Engineer: The target is a Rieske domain-containing protein from Alphaproteobacteria: MKDELMSTSWSTLCAAGDLPDGEARAFEIEGARLCLVNDAGSYFCVDDLCTHGKAYLSEGYCDTEDCVLECPLHGGLFDYRNGEACGEPAEKPVKSYAVRVADGHVQVQL

The starting design is a 75-residue minibinder: SLERKMQAAFEQFLRGMAKADRAIAENKREFEAGEAYDSKADLLRALGKIENVKERVRGKYRRTVRRIKEEAAAQ

In silico complex, binder last:
């Protein structure tokens, strides 16, 4: 049931350019809290809640050289391109979402 | 222009620092509310990690400024 509600629609997060290059920002939309990354005009989106602890990835460091978000709580690393945990103590991935830019807007598929 | 690039770099630095400060304050509030961290020691470790984020933000700012100045000097 939850998966069916999230599989078929695009939701607008912001205008293209609202999130500066090299930055990550939280968005709350349709009951989800998401972390959007702008990496040189390519956008990526993952769940904002860190799977290791009660912390938000958007509040940590966004490293576009290594394509990772660093959880501010325990320093776990997540690849923002696919949500995979790639640095201790992170072990479980965060969900990754398809992102597009359409008509000047950054959109996510929930 | 050089001035616009320097201003943008500084503003990005200020946003990064402000974000870290807000995260510190929020984590303290969540601990006091019983909503995060099992112990004060865990809180203090997490706060220390956020303070280290500020060092990375400063480092990125210094590298960006160096790059901007080097590009300007090459003209």
């Amino acid at each position: 049931m939850k998966d069916e509600l999230m599989s078929t629609s695009w939701s607008t997060l912001c205008a293209a350019g609202d999130l500066p290059d090299g930055e990550a920002r939280a968005f709350e939309i349709e009951g989800a809290r998401l972390c959007l990354v702008n990496d040189a005009g390519s956008y990526f989106c993952v769940d904002d809640l860190c799977t290791h602890g009660k912390a938000y990835l958007s509040e940590g460091y966004c490293d576009t050289e290594d394509c990772v978000l660093e959880c501010p709580l325990h320093g776990g690393l997540f690849d923002y391109r696919n949500g995979e945990a790639c640095g201790e103590p992170a072990e479980k991935p965060v969900k990754s979402y398809a992102v597009r830019v359409a008509d000047g807007h950054v959109q996510v598929q929930l | 222009s050089l001035e616009r690039k320097m201003q943008a770099a500084f503003e990005q630095f200020l946003r990064g620092m402000a974000k870290a400060d807000r995260a510190i304050a929020e984590n303290k509030r969540e601990f006091e509310a019983g909503e995060a961290y099992d112990s004060k020691a865990d809180l203090l470790r997490a706060l220390g990690k956020i303070e280290n984020v500020k060092e990375r933000v400063r480092g990125k700012y210094r590298r960006t400024v160096r790059r901007i100045k080097e590009e300007a000097a090459a003209q």

How does it sit?

Analyst: All structures and outcomes here are computed predictions, unverified by measurement. On binder helix 1, Q12 hydrogen-bonds to target E23 and the D21 backbone, R15 forms a salt bridge with target E23, K19 hydrogen-bonds to the backbone of target A24 and S58, and A23 rests against target E59. In the binder's loop, the E35 backbone bonds to target K54. On helix 2, V53 and R56 lie against target Y61, and R56 pairs with target E70.

Engineer: Should Y37F bind worse than the start?

Analyst: No, it should bind far better, and becomes the running best. In the binder's loop, Y37 only grazes target L73, whereas F37 nestles against L73 and H74. Binder A36 gains contacts with both, and K49 meets target G75. Dropping the hydroxyl probably lets the ring settle on this patch without burying a polar group.

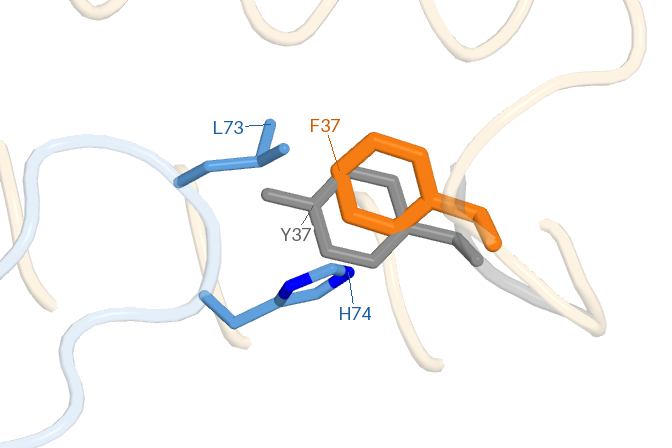
Y37F beside target L73 and H74, with the old side chain gray, the new one orange and target residues blue. Only one of the repeated predictions is pictured each time, with dashes for its possible hydrogen bonds; the text goes by what most predictions agree on, which may be fewer bonds.

Engineer: Which way does binding move with K19D/N27S?

Analyst: Sharply downward, in the prediction. No reliable pose emerges. On helix 1, K19 had bonded to the target backbone at A24 and S58, and N27 at P72. Aspartate cannot donate to backbone carbonyls and serine may be too short, but their effects cannot be separated.

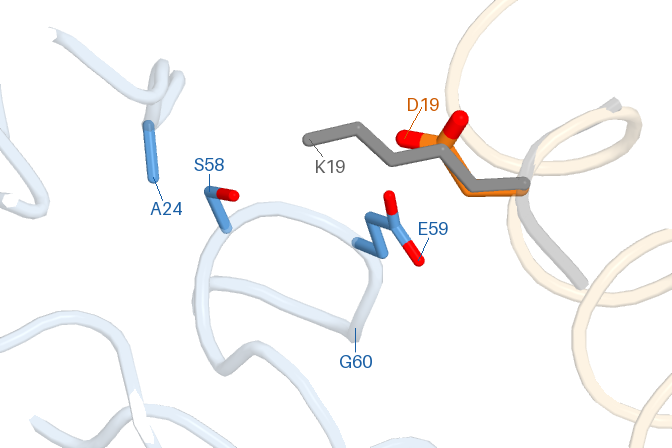
K19D with target A24, S58, E59 and G60.

Engineer: How does G16F affect the favourability of binding?

Analyst: It is predicted to fall steeply. G16 on helix 1 has no persistent target contact, and the variant cannot be placed with confidence. A bulky ring may crowd this version of the interface, though the contacts don't establish that.

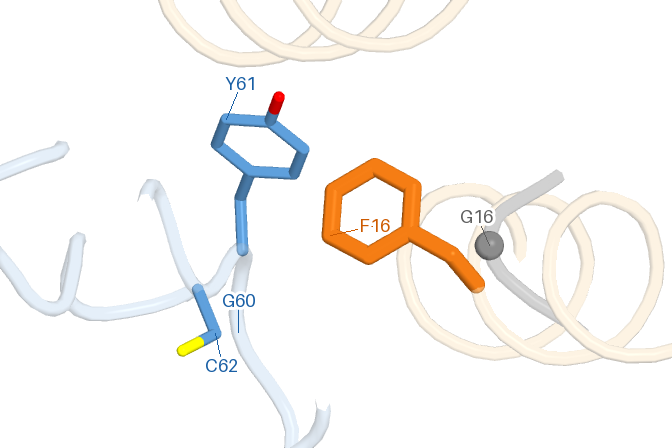
G16F with target G60, Y61 and C62.

Engineer: Is R15K/R56Y a better binder than the running best?

Analyst: No, it is predicted to be far poorer, with no dependable pose. Binder R15 had paired with target E23, and R56 with target D63 and E70. Removing a positive charge beside those last two acids may hurt, but either edit could contribute.

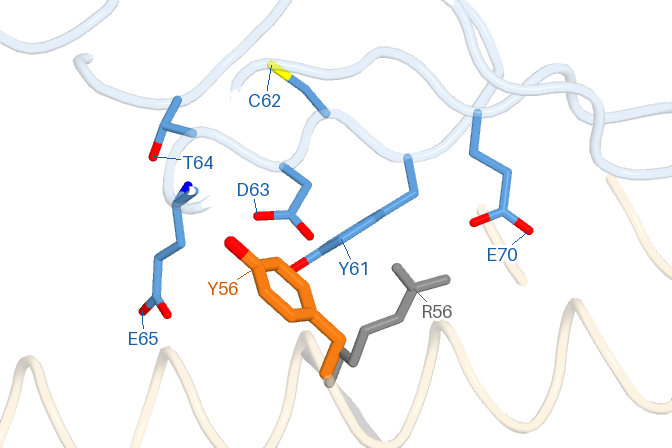
R56Y with target Y61, D63, E70 and their neighbours.

Engineer: Is R56K predicted to be an improvement?

Analyst: Yes, and it is carried forward. On helix 2, lysine keeps the contact with target Y61 and the salt bridge to D63, while giving up E70. It preserves a positive charge on a long hydrocarbon stem, but the contacts don't explain why it does better.

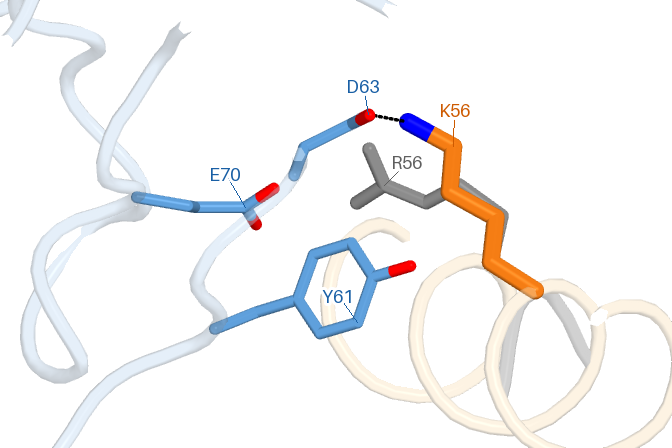
R56K with target Y61, D63 and E70.

Engineer: Should A36L/K60T bind worse than the running best?

Analyst: Yes, much worse, by prediction. Loop residue L36 lies against target L73 and H74 but lacks alanine's backbone hydrogen bond to H74. On helix 2, position 60 trades glancing contact with target G22 and T64 for a brush with Y61. Leucine may displace the loop, though neither edit is isolated.

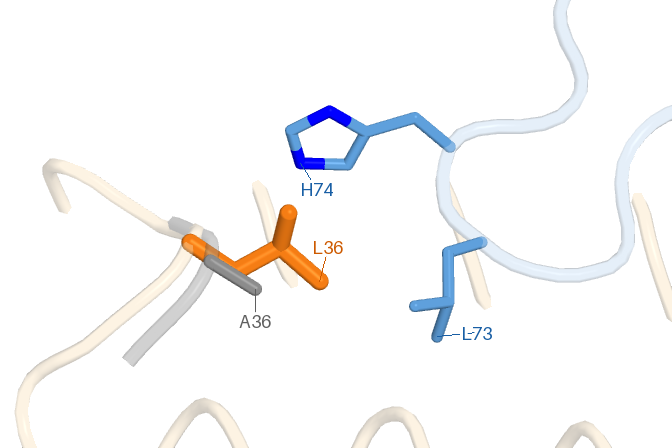
A36L with target L73 and H74.

Engineer: In which direction does K60Y/R63N take binding?

Analyst: Steeply downward, as modelled, with no trustworthy pose. On helix 2, K60 had only skimmed the target, while R63 formed a salt bridge with target E65. Losing that pair is a plausible cause, although the tyrosine may also matter.

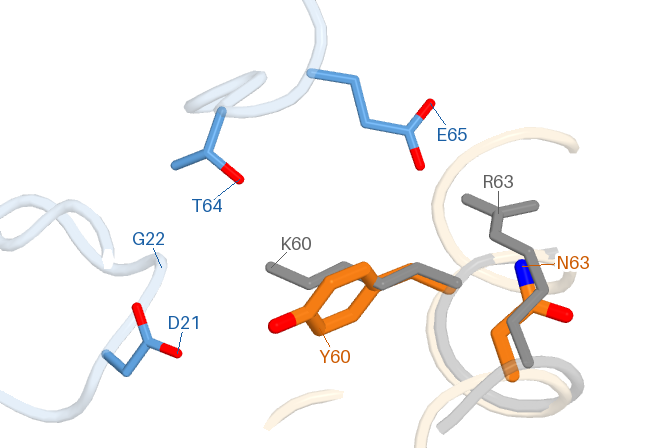
K60Y/R63N with target D21, G22, T64 and E65.

Engineer: What does N27T do to the favourability of binding?

Analyst: The computed favourability drops greatly. Binder N27 bonds to the backbone of target P72 and H74 and leans on L73; threonine holds no steady contact. Binder A36 also loses its bond to target H74, and K56 switches from target D63 to E70. Asparagine's amide probably reaches backbone atoms that the shorter, branched threonine cannot.

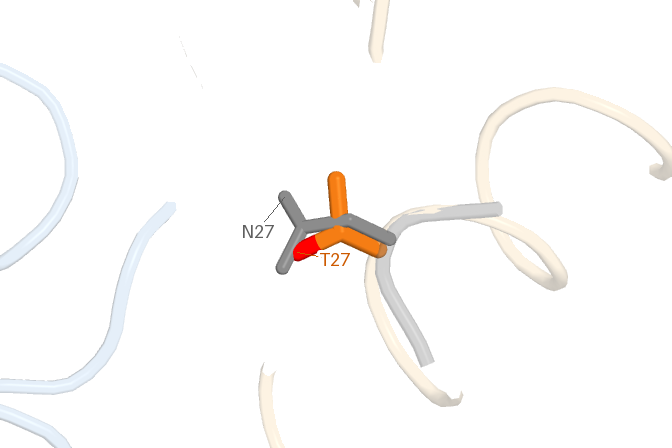
N27T on the binder.

Engineer: Is R15K alone a better binder?

Analyst: No, it is expected to be poorer. Lysine keeps the salt bridge to target E23, but binder Q12 stops packing against that residue. Arginine's broad guanidinium group may organise this corner in a way that charge alone does not.

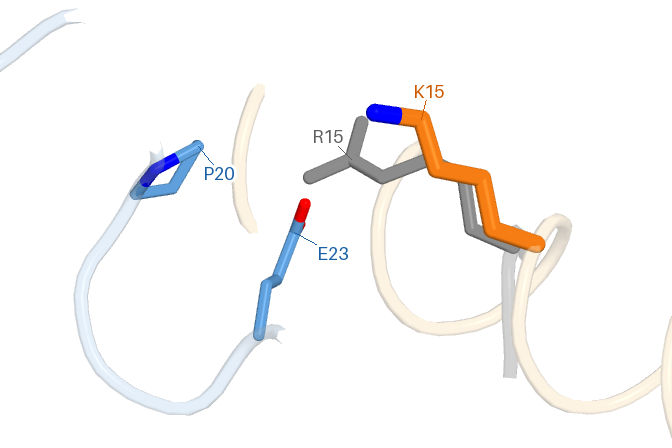
R15K with target P20 and E23.

Engineer: Does G16F/E30L improve on the running best?

Analyst: Yes, it is a predicted improvement, and both helix 1 edits stay. F16 now lies against target E23 and Y61. L30 touches target L73 as glutamate did, plausibly a better hydrophobic match, while binder N27 loses its bond to target H74. G16F alone fared badly, but that design lacked both E30L and R56K. The ring's value apparently depends on its surroundings, and neither new edit earns sole credit.

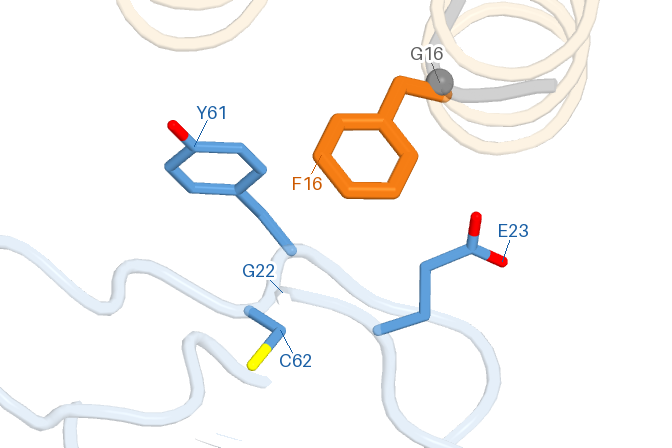
G16F with target G22, E23, Y61 and C62.

Engineer: Should F37M bind worse?

Analyst: Yes, weaker binding is predicted. Methionine keeps contact with target L73 but not H74, and binder A36 no longer rests on L73. A flat ring seems to span this patch better than a flexible chain, provided it lacks tyrosine's hydroxyl.

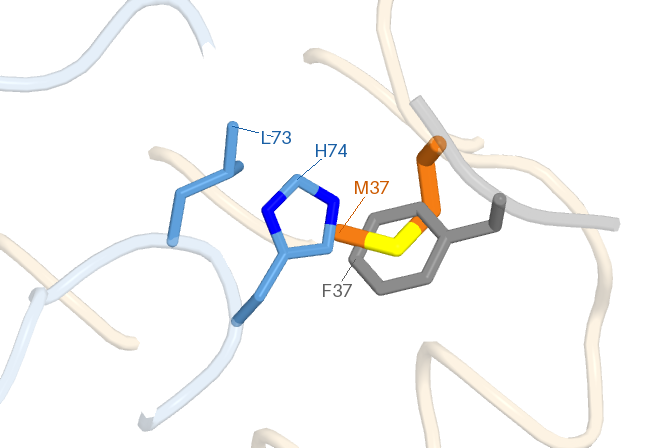
F37M with target L73 and H74.

Engineer: Which way does binding go with A46S?

Analyst: Upward, as computed, making this the running best. On helix 2, alanine just brushes target H74, whereas serine hydrogen-bonds to the L73 backbone. Binder N27 gains a bond there too, although packing is lost between binder A23 and target P72, and between binder K49 and target G75. The added hydrogen bonds probably outweigh those losses.

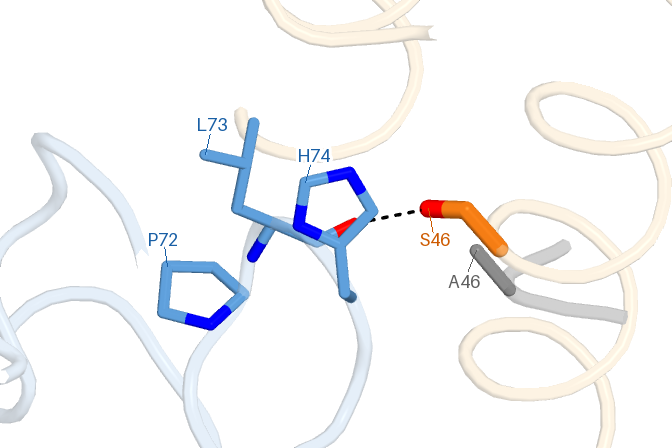
A46S with target P72, L73 and H74.

Engineer: How is the favourability of binding affected by K56N?

Analyst: It falls a long way in the prediction. Binder K56 lies against target Y61, while asparagine finds no lasting partner. The pose shifts, binder Q12 and F16 stop packing against target E23, and N27 loses its bond to target L73. Since arginine and lysine both hold this site, length and positive charge probably matter.

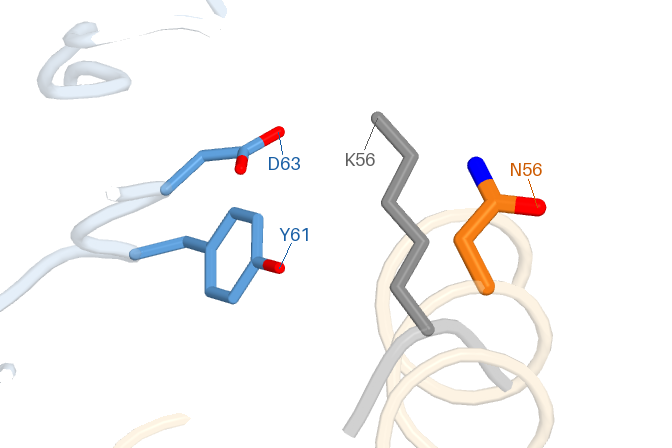
K56N with target Y61 and D63.

Engineer: Does K19L make a better binder?

Analyst: No, a far poorer one is predicted, with no convincing pose. Leucine's side chain cannot replace lysine's hydrogen bonds to the backbone of target A24 and S58. As with aspartate, the missing donor is a likely problem.

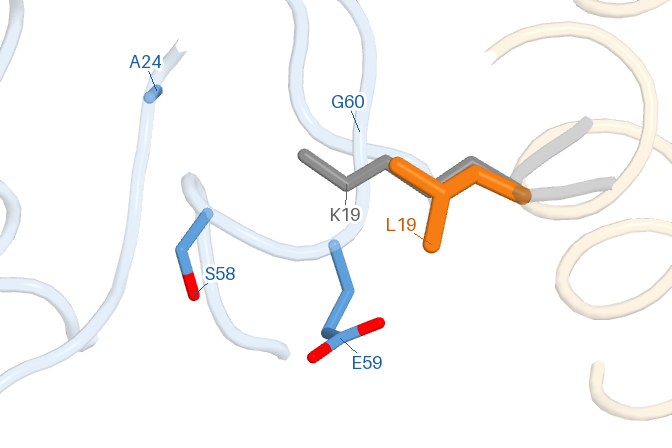
K19L with target A24, S58, E59 and G60.

Engineer: Is K19Q/N27T predicted to be an improvement?

Analyst: No, a large step backward. The binder shifts, and both positions lose their bonds to the target backbone: Q19 rests on target P72, and T27 scarcely reaches target H74. N27T was already damaging alone, so glutamine's share is unclear.

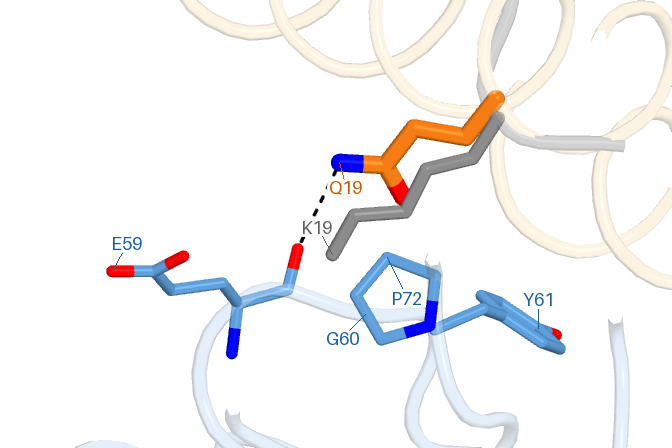
K19Q with target E59, G60, Y61 and P72.

Engineer: Should R22K bind worse than the running best?

Analyst: No, predicted binding is about the same, and the edit is not kept. On helix 1, R22 only grazes target E59, and lysine makes no consistent contact, so there seems little to lose.

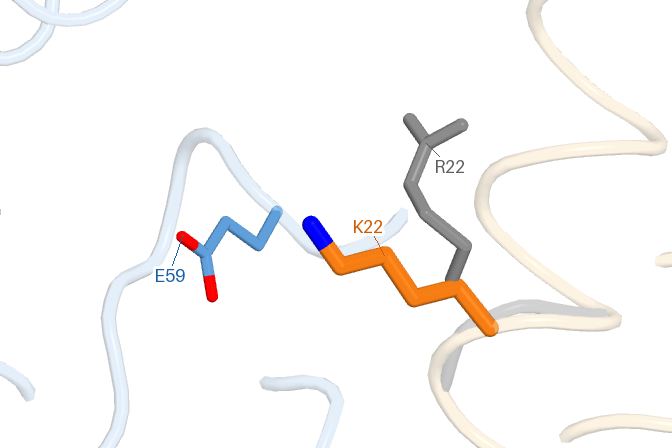
R22K with target E59.

Engineer: Which design is best overall?

Analyst: G16F/E30L/Y37F/A46S/R56K, with a confidently modelled interface and far better predicted binding than the start: SLERKMQAAFEQFLRFMAKADRAIAENKRLFEAGEAFDSKADLLRSLGKIENVKEKVRGKYRRTVRRIKEEAAAQ

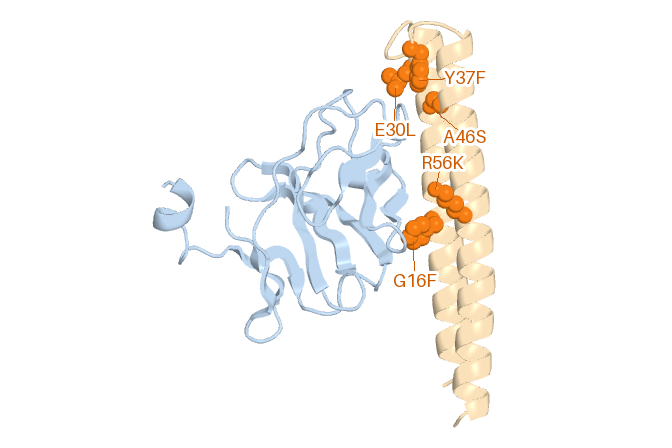
The final complex, with the target pale blue, the binder pale orange and the side chains of G16F/E30L/Y37F/A46S/R56K as orange spheres.

Engineer: What does this target want from a binder?

Analyst: The predictions favor hydrogen-bond donors that reach its backbone: binder K19 to target A24 and S58, and binder N27, S46 and K49 to the target's P72–H74 loop. Binder F37 and the small A36 cover that same loop. Target Y61 takes packing from binder V53, V57, K56 and F16, the last favored only in the company of L30 and K56. Among the target's acids, E23 pairs with binder Q12 and R15, and E65 with binder R63.

They disfavor replacing binder K19 or N27, lysine at 15, asparagine at 56, and tyrosine or methionine at 37. Edits at 36, 60 and 63 also warrant caution, though that evidence comes only from paired changes.